The starting design is a 120-residue nanobody (VHH) modeled against an IS110 family transposase from Bacillaceae, possibly a single domain of it.

Target sequence: MDFTQNERLKQINEQTLIIGIDIAKHKHVARAIDDRGIDLSKRLIFPNSKEGFKLLLEWAKDLSVQTSRPNLLIGMEPTGHYWMNLAYFLKTHGESPVVVNPMKVK

Starting nanobody: QVQLVESGGGLVQAGGSLRLSCAASGFTLSRYDNGWYRQAPGKQRELVAAIDPGGDTGYADFVEGRFTISRGNAKNTVYLQMNSLSVEDTAVYYCATAVTEYGGPITFYWGQGTQVTVSS

Predicted complex (target, then binder):
């Protein structure tokens, strides 16, 4: 079923693994949460590189299995240009990241 | 009718220079992140250079200071100055703009590509 990205946000439920990414120049920080905003894992710090992006996908897949949350929702803020590399990688690997409001990683 | 049109590609000897241009219509380039990507035969498309709305720039490591991205806002055009070209730079070069909305998708708009061929 193909939903718009706004409709995907409205379909967040207990089967959704939400990954929020804080974008930076050299490395990014990913936070995994459930539909109530509760952390599902320690944050992942990964480099802004192909190797780092593969690490992110592996980490997300492992969490999806561990938490029985097969529906992945990846969000990032598009501040600056450092996110373009990651966004392109995700789209070419079958993911559809969404834009979120600027949020600070805590 | 979003449109990106690249120009400036061609055949050049190793050590030479080329300047690529990408003219945009249907939207204002400076509102979004713009970039140049390239794709060599049998390889995946890869980011070469990017520029954000504030004019901050970034480059892939393989550029090694040889290329410069810039934007002419009055002409709604983004450029790639390529110096010290080598055979490894042979590829089709694509202009891209990443268009975003809060809560919405990230959409890449692409030009048709312009061929750069570097002879030894």
């Amino acid at each position: 079923m193909d939903f718009t990205q706004n409709e995907r946000l409205k379909q967040i439920n207990e089967q959704t693994l939400i990954i929020g990414i804080d974008i930076a120049k050299h490395k990014h920080v990913a936070r995994a949460i459930d539909d109530r905003g509760i952390d599902l894992s320690k944050r992942l710090i990964f480099p802004n590189s192909k190797e780092g992006f593969k690490l992110l996908l592996e980490w997300a897949k492992d969490l999806s299995v561990q938490t029985s949350r097969p529906n992945l929702l990846i969000g990032m803020e598009p501040t600056g240009h450092y996110w373009m590399n990651l966004a392109y990688f995700l789209k070419t690997h079958g993911e559809s990241p969404v834009v979120v409001n600027p949020m600070k990683v805590k | 009718q979003v449109q990106l049109v690249e120009s400036g590609g061609g055949l050049v000897q190793a050590g030479g220079s080329l300047r690529l241009s990408c003219a945009a219509s249907g939207f204002t380039l400076s509102r979004y992140d713009n970039g140049w990507y390239r794709q060599a035969p049998g390889k995946q498309r890869e980011l070469v250079a990017a520029i954000d709305p504030g004019g901050d720039t970034g480059y892939a490591d393989f550029v090694e200071g040889r290329f410069t991205i810039s934007r002419g806002n009055a002409k709604n055009t983004v450029y790639l100055q390529m110096n010290s070209l080598s055979v490894e730079d042979t590829a089709v070069y694509y202009c891209a703009t990443a268009v975003t909305e809060y809560g919405g998708p990230i959409t890449f708009y692409w030009g048709q590509g312009t061929q750069v061929t570097v002879s030894s």

The nanobody lays CDR3 along the target strand containing V99, while its I106 and F108 rest on the helical surface running from target W83 to K91. Its framework residues Y37, R45 and W110 gather around target Y88, and CDR1 and CDR2 sit by target H81. Numbering is sequential along each chain, without an antibody scheme. All structures here are models, and the effects on binding are estimates that have not been tested experimentally.

Trial 1 makes V99P+T100V in CDR3. Binder V99 has no stable partner, while T100 lies against target P78, W83 and V99. Predicted affinity is essentially unchanged, and the parent sequence, meaning the best design so far, stays as it is. The proline makes no steady contact, and valine, similar in shape to threonine, keeps the same neighbors. Binder I106 adds contacts with target P97 and V98, without apparent benefit.

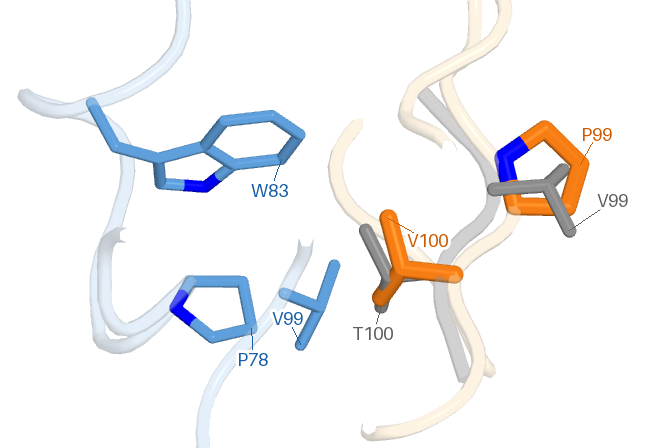
V99P+T100V beside target P78, W83 and V99, with old side chains gray, new ones orange and target residues blue. These views use one predicted model apiece and draw its polar contacts as dashes; some don't hold up in repeat predictions, and the text doesn't count them.

Trial 2 tries L29V at a CDR1 position with no lasting target contact. The mutation is predicted to be tolerated, without a gain, and is not kept. Valine also stays off the target, which probably explains the indifference.

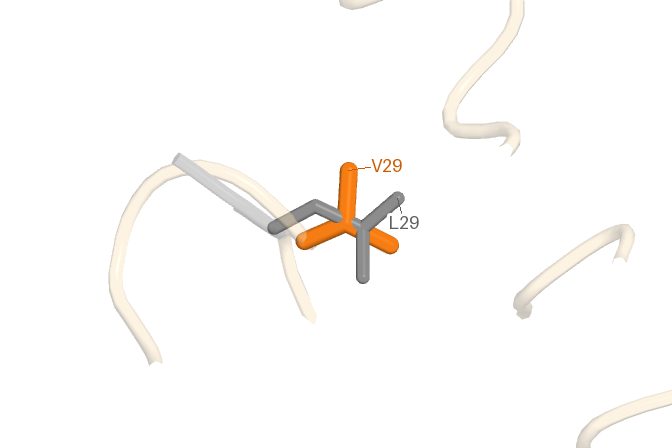
L29V, with no target residue near enough to show.

Trial 3 introduces G35K in CDR1, where the glycine just grazes target M84. Predicted affinity decreases sharply. The model finds no reliable binding arrangement, so there are no new contacts to inspect. A long, charged side chain plausibly has no room beside the methionine.

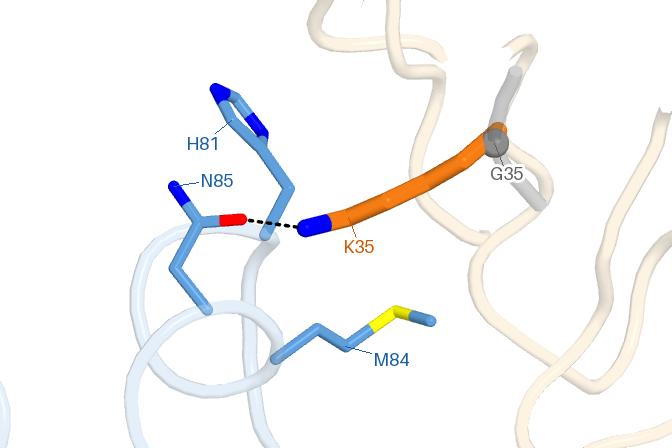
G35K with target H81, M84 and N85.

Trial 4 pairs G104S+P105H in CDR3. Binder G104 hydrogen bonds to target V99, backbone to backbone, and P105 brushes target P97. The calculation has no real preference, so the parent sequence stands. Serine preserves the backbone bond, and histidine hydrogen bonds to target S96 and leans on target V98. Binder D33 and D52 lose their packing against target H81, which may offset those additions.

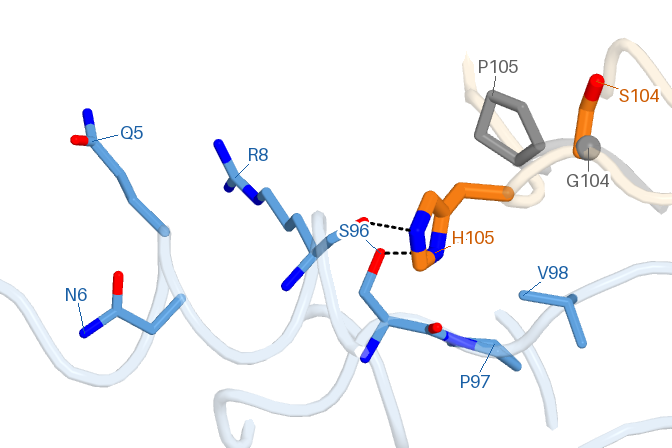
G104S+P105H near target N6, S96, P97 and V98.

Trial 5 combines T100V+P105D, replacing the threonine that meets target P78, W83 and V99 and the proline beside target P97. The pair is predicted to improve binding and enters the parent sequence. Binder V100 packs against target W83 and V99, while D105 and the backbone of binder G103 hydrogen bond to target N6. A nonpolar side chain may suit the first site and a polar one the second, but neither mutation is tested alone, so the credit belongs to the pair.

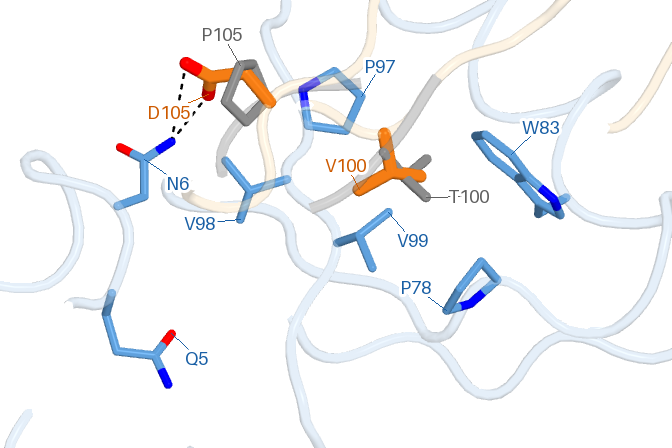
T100V+P105D with target N6, P78, W83, P97 and V99.

Trial 6 makes D52L+G103V. In CDR2, D52 rests on target G80, and in CDR3, G103 makes the backbone bond to target N6. This combination is disfavored by the calculation. Leucine still meets G80 and valine reaches target L9 and V100, but the bond from position 103 disappears, as do hydrogen bonds to target H81 and W83. The added packing seemingly fails to repay those losses.

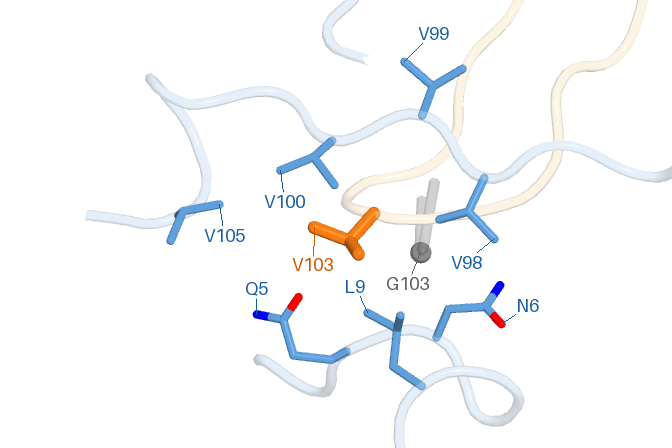
G103V among target N6, L9, V99 and V100.

Trial 7 tests G35D, replacing the glycine that lightly contacts target M84. The mutation is predicted to impair binding. Aspartate presses against M84 and the nanobody shifts, forming a salt bridge from its D33 to target K104 but losing the packing of its Y37 on target Y88. As with lysine, the likely problem is a side chain in a tight space, perhaps worsened by charge.

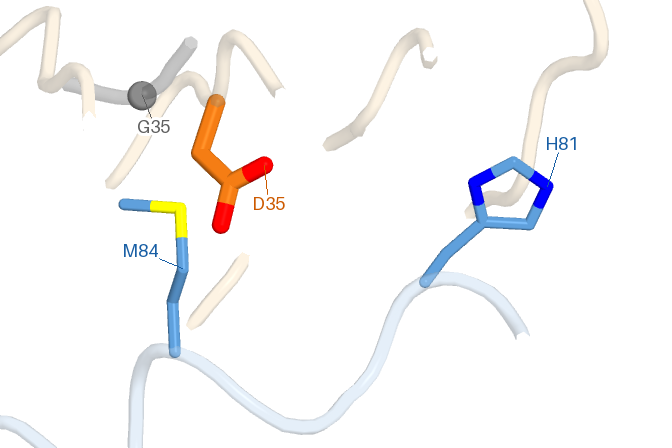
G35D next to target H81 and M84.

Trial 8 is D105N, which neutralizes the CDR3 aspartate bonded to target N6. Predicted affinity holds about level, and D105 is retained. Asparagine loses the bond and only skims target R8 and V98. This suggests that neither the negative charge nor that hydrogen bond is essential.

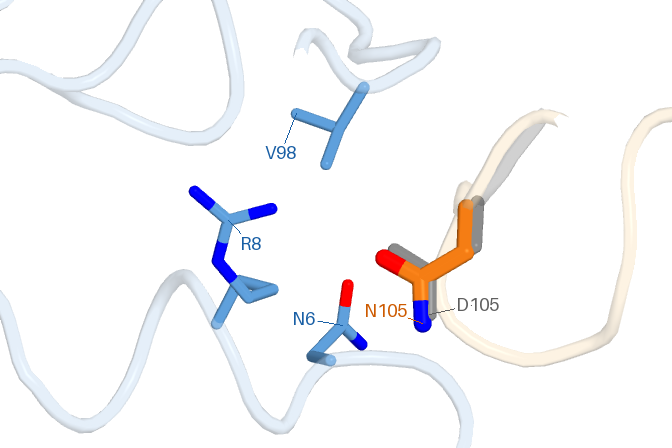
D105N with target N6, R8 and V98.

Trial 9 places I106Q in CDR3. The isoleucine nestles among target W83, P97 and V99, and its backbone hydrogen bonds to target K91. The change is predicted to be severely damaging. No dependable complex emerges, probably because a polar amide is costly to bury among these nonpolar side chains.

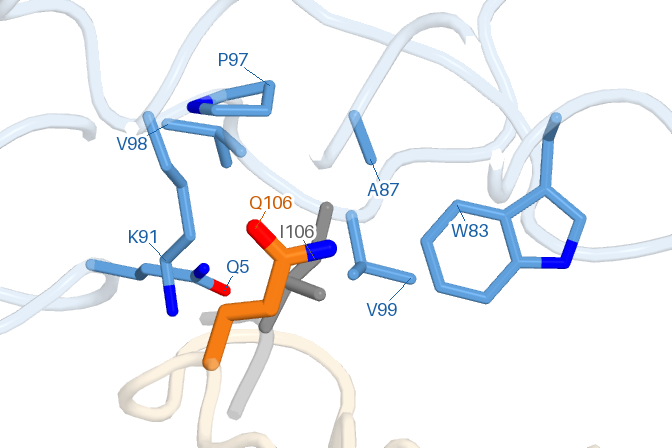
I106Q amid target W83, K91, P97 and V99.

Trial 10 makes D33L in CDR1, where aspartate touches target H81, W83 and M84 and hydrogen bonds to W83. Predicted affinity increases, and L33 joins the parent sequence. Leucine keeps those neighbors while giving up the hydrogen bond. Covering tryptophan and methionine with a hydrocarbon is probably worth more than a bond that requires partly stripping water from a carboxylate.

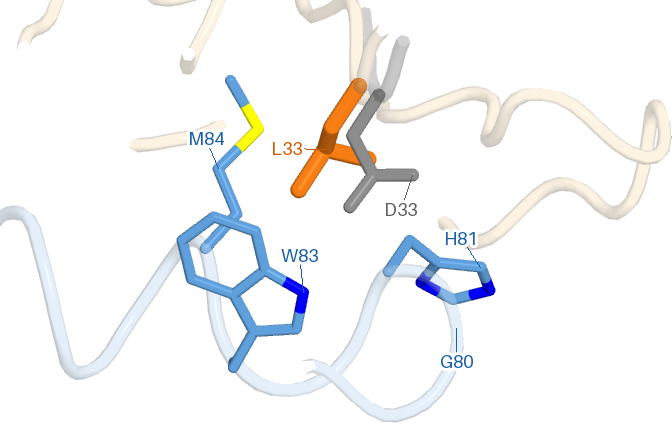
D33L against target G80, H81, W83 and M84.

Trial 11 introduces L33N+G104R, changing that leucine on target H81, W83 and M84 and the glycine paired with the backbone of target V99. The calculation disfavors the pair. Asparagine stays on W83 and M84 and bonds to the backbone of target G80, while arginine preserves the V99 pairing. Restored polarity at 33, bulk at 104, or both could be responsible.

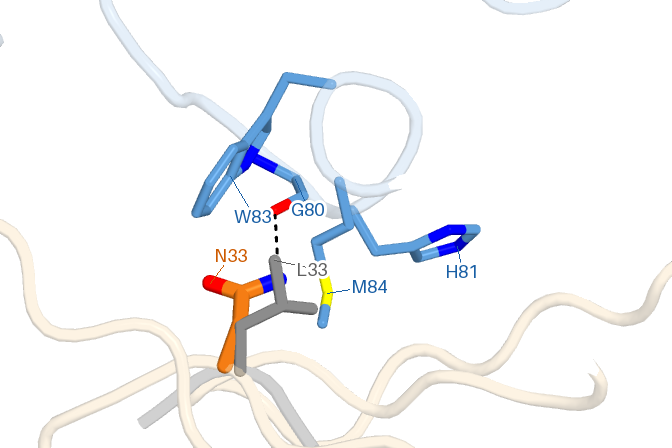
L33N against target G80, H81, W83 and M84.

Trial 12 combines G35Y+I106Y, at the glycine bordering target M84 and the isoleucine seated on target W83, P97 and V99. A large decrease in predicted affinity follows. The nanobody cannot be placed with confidence. Either aromatic ring could crowd its site, and their effects cannot be separated.

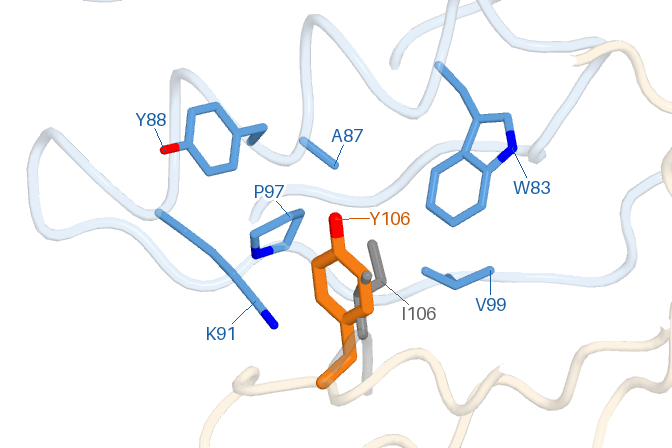
I106Y with target W83, Y88, K91, P97 and V99.

Trial 13 tries G104Q alone, at the glycine whose backbone bonds to target V99. It is predicted to be damaging. That bond survives, but binder A50 and G58 lose their packing and hydrogen bond, respectively, with target H81. A long side chain here may disturb how the nanobody sits, which would fit the tolerated pair containing serine and the disfavored pair containing arginine.

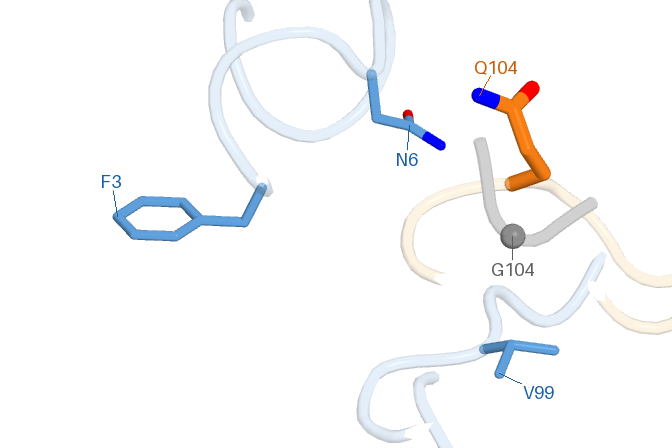
G104Q near target F3, N6 and V99.

Trial 14 makes A98V in CDR3, where alanine contacts target W83. The mutation is predicted to be advantageous and is carried into the parent sequence. Valine remains on W83 and may fill the space there more completely. The framework contacts also adjust: binder Y37 bonds to the backbone of target M84, Q44 reaches target K50, and L47 meets target H81 as binder L33 and A50 leave it.

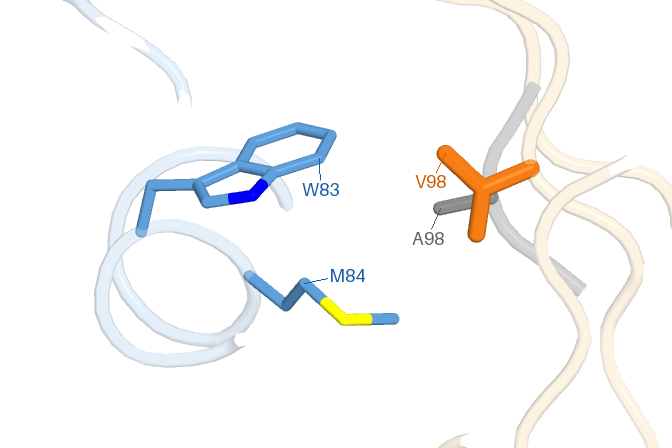
A98V beside target W83 and M84.

Trial 15 pairs G58A+F108V. In CDR2, G58 now has only glancing contact with target H81, while F108 in CDR3 spans target A87, Y88 and K91. Together the mutations are predicted to impair binding greatly. The model gives no trustworthy placement. Losing the broad aromatic ring is a plausible cause, although the added methyl at 58 could also contribute.

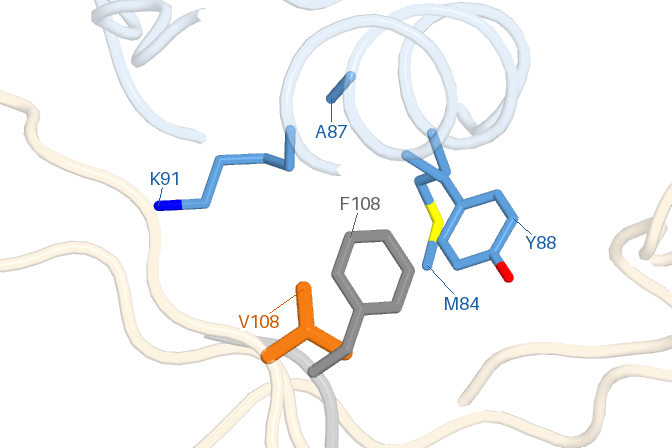
F108V with target M84, A87, Y88 and K91.

Trial 16 makes G103N+D105S in CDR3. In the current model, G103 only brushes target L9 and V98, and D105 lies loosely by target R8, P97 and V98. Predicted affinity barely moves, and the parent sequence is retained. Asparagine picks up target T4 while serine stays loosely engaged, suggesting that both sit at the edge of the interface.

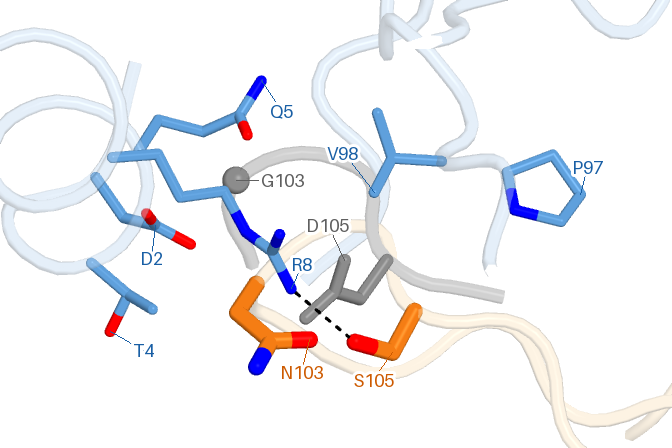
G103N+D105S near target T4, R8, P97 and V98.

The best design overall carries D33L+A98V+T100V+P105D. Its predicted affinity is far higher than that of the starting design, and its interface is modeled with confidence.

Final nanobody: QVQLVESGGGLVQAGGSLRLSCAASGFTLSRYLNGWYRQAPGKQRELVAAIDPGGDTGYADFVEGRFTISRGNAKNTVYLQMNSLSVEDTAVYYCATVVVEYGGDITFYWGQGTQVTVSS

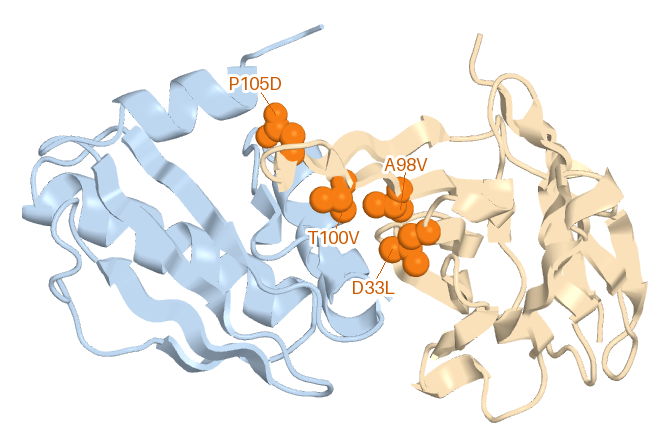
The final complex, with the target pale blue, the binder pale orange and the side chains of D33L+A98V+T100V+P105D as orange spheres.

For this target, the predictions favor nonpolar coverage of W83 and M84, with binder L33 and V98 each supported by a single mutation. The favored design also holds binder I106 against target P97 and V99, binder V100 against target V99, and binder F108 across target A87, Y88 and K91. Framework Y37, R45 and W110 complete the packing around target Y88, and binder G104 pairs with the backbone of target V99.

The predictions support keeping glycine at binder position 35, a small residue at 104, isoleucine at 106 and probably phenylalanine at 108, whereas 105 accepts several polar side chains. They argue against adding bulk at 35 or putting polar groups at 33 and 106, and extra hydrogen bonds at the rim do not by themselves promise higher predicted affinity.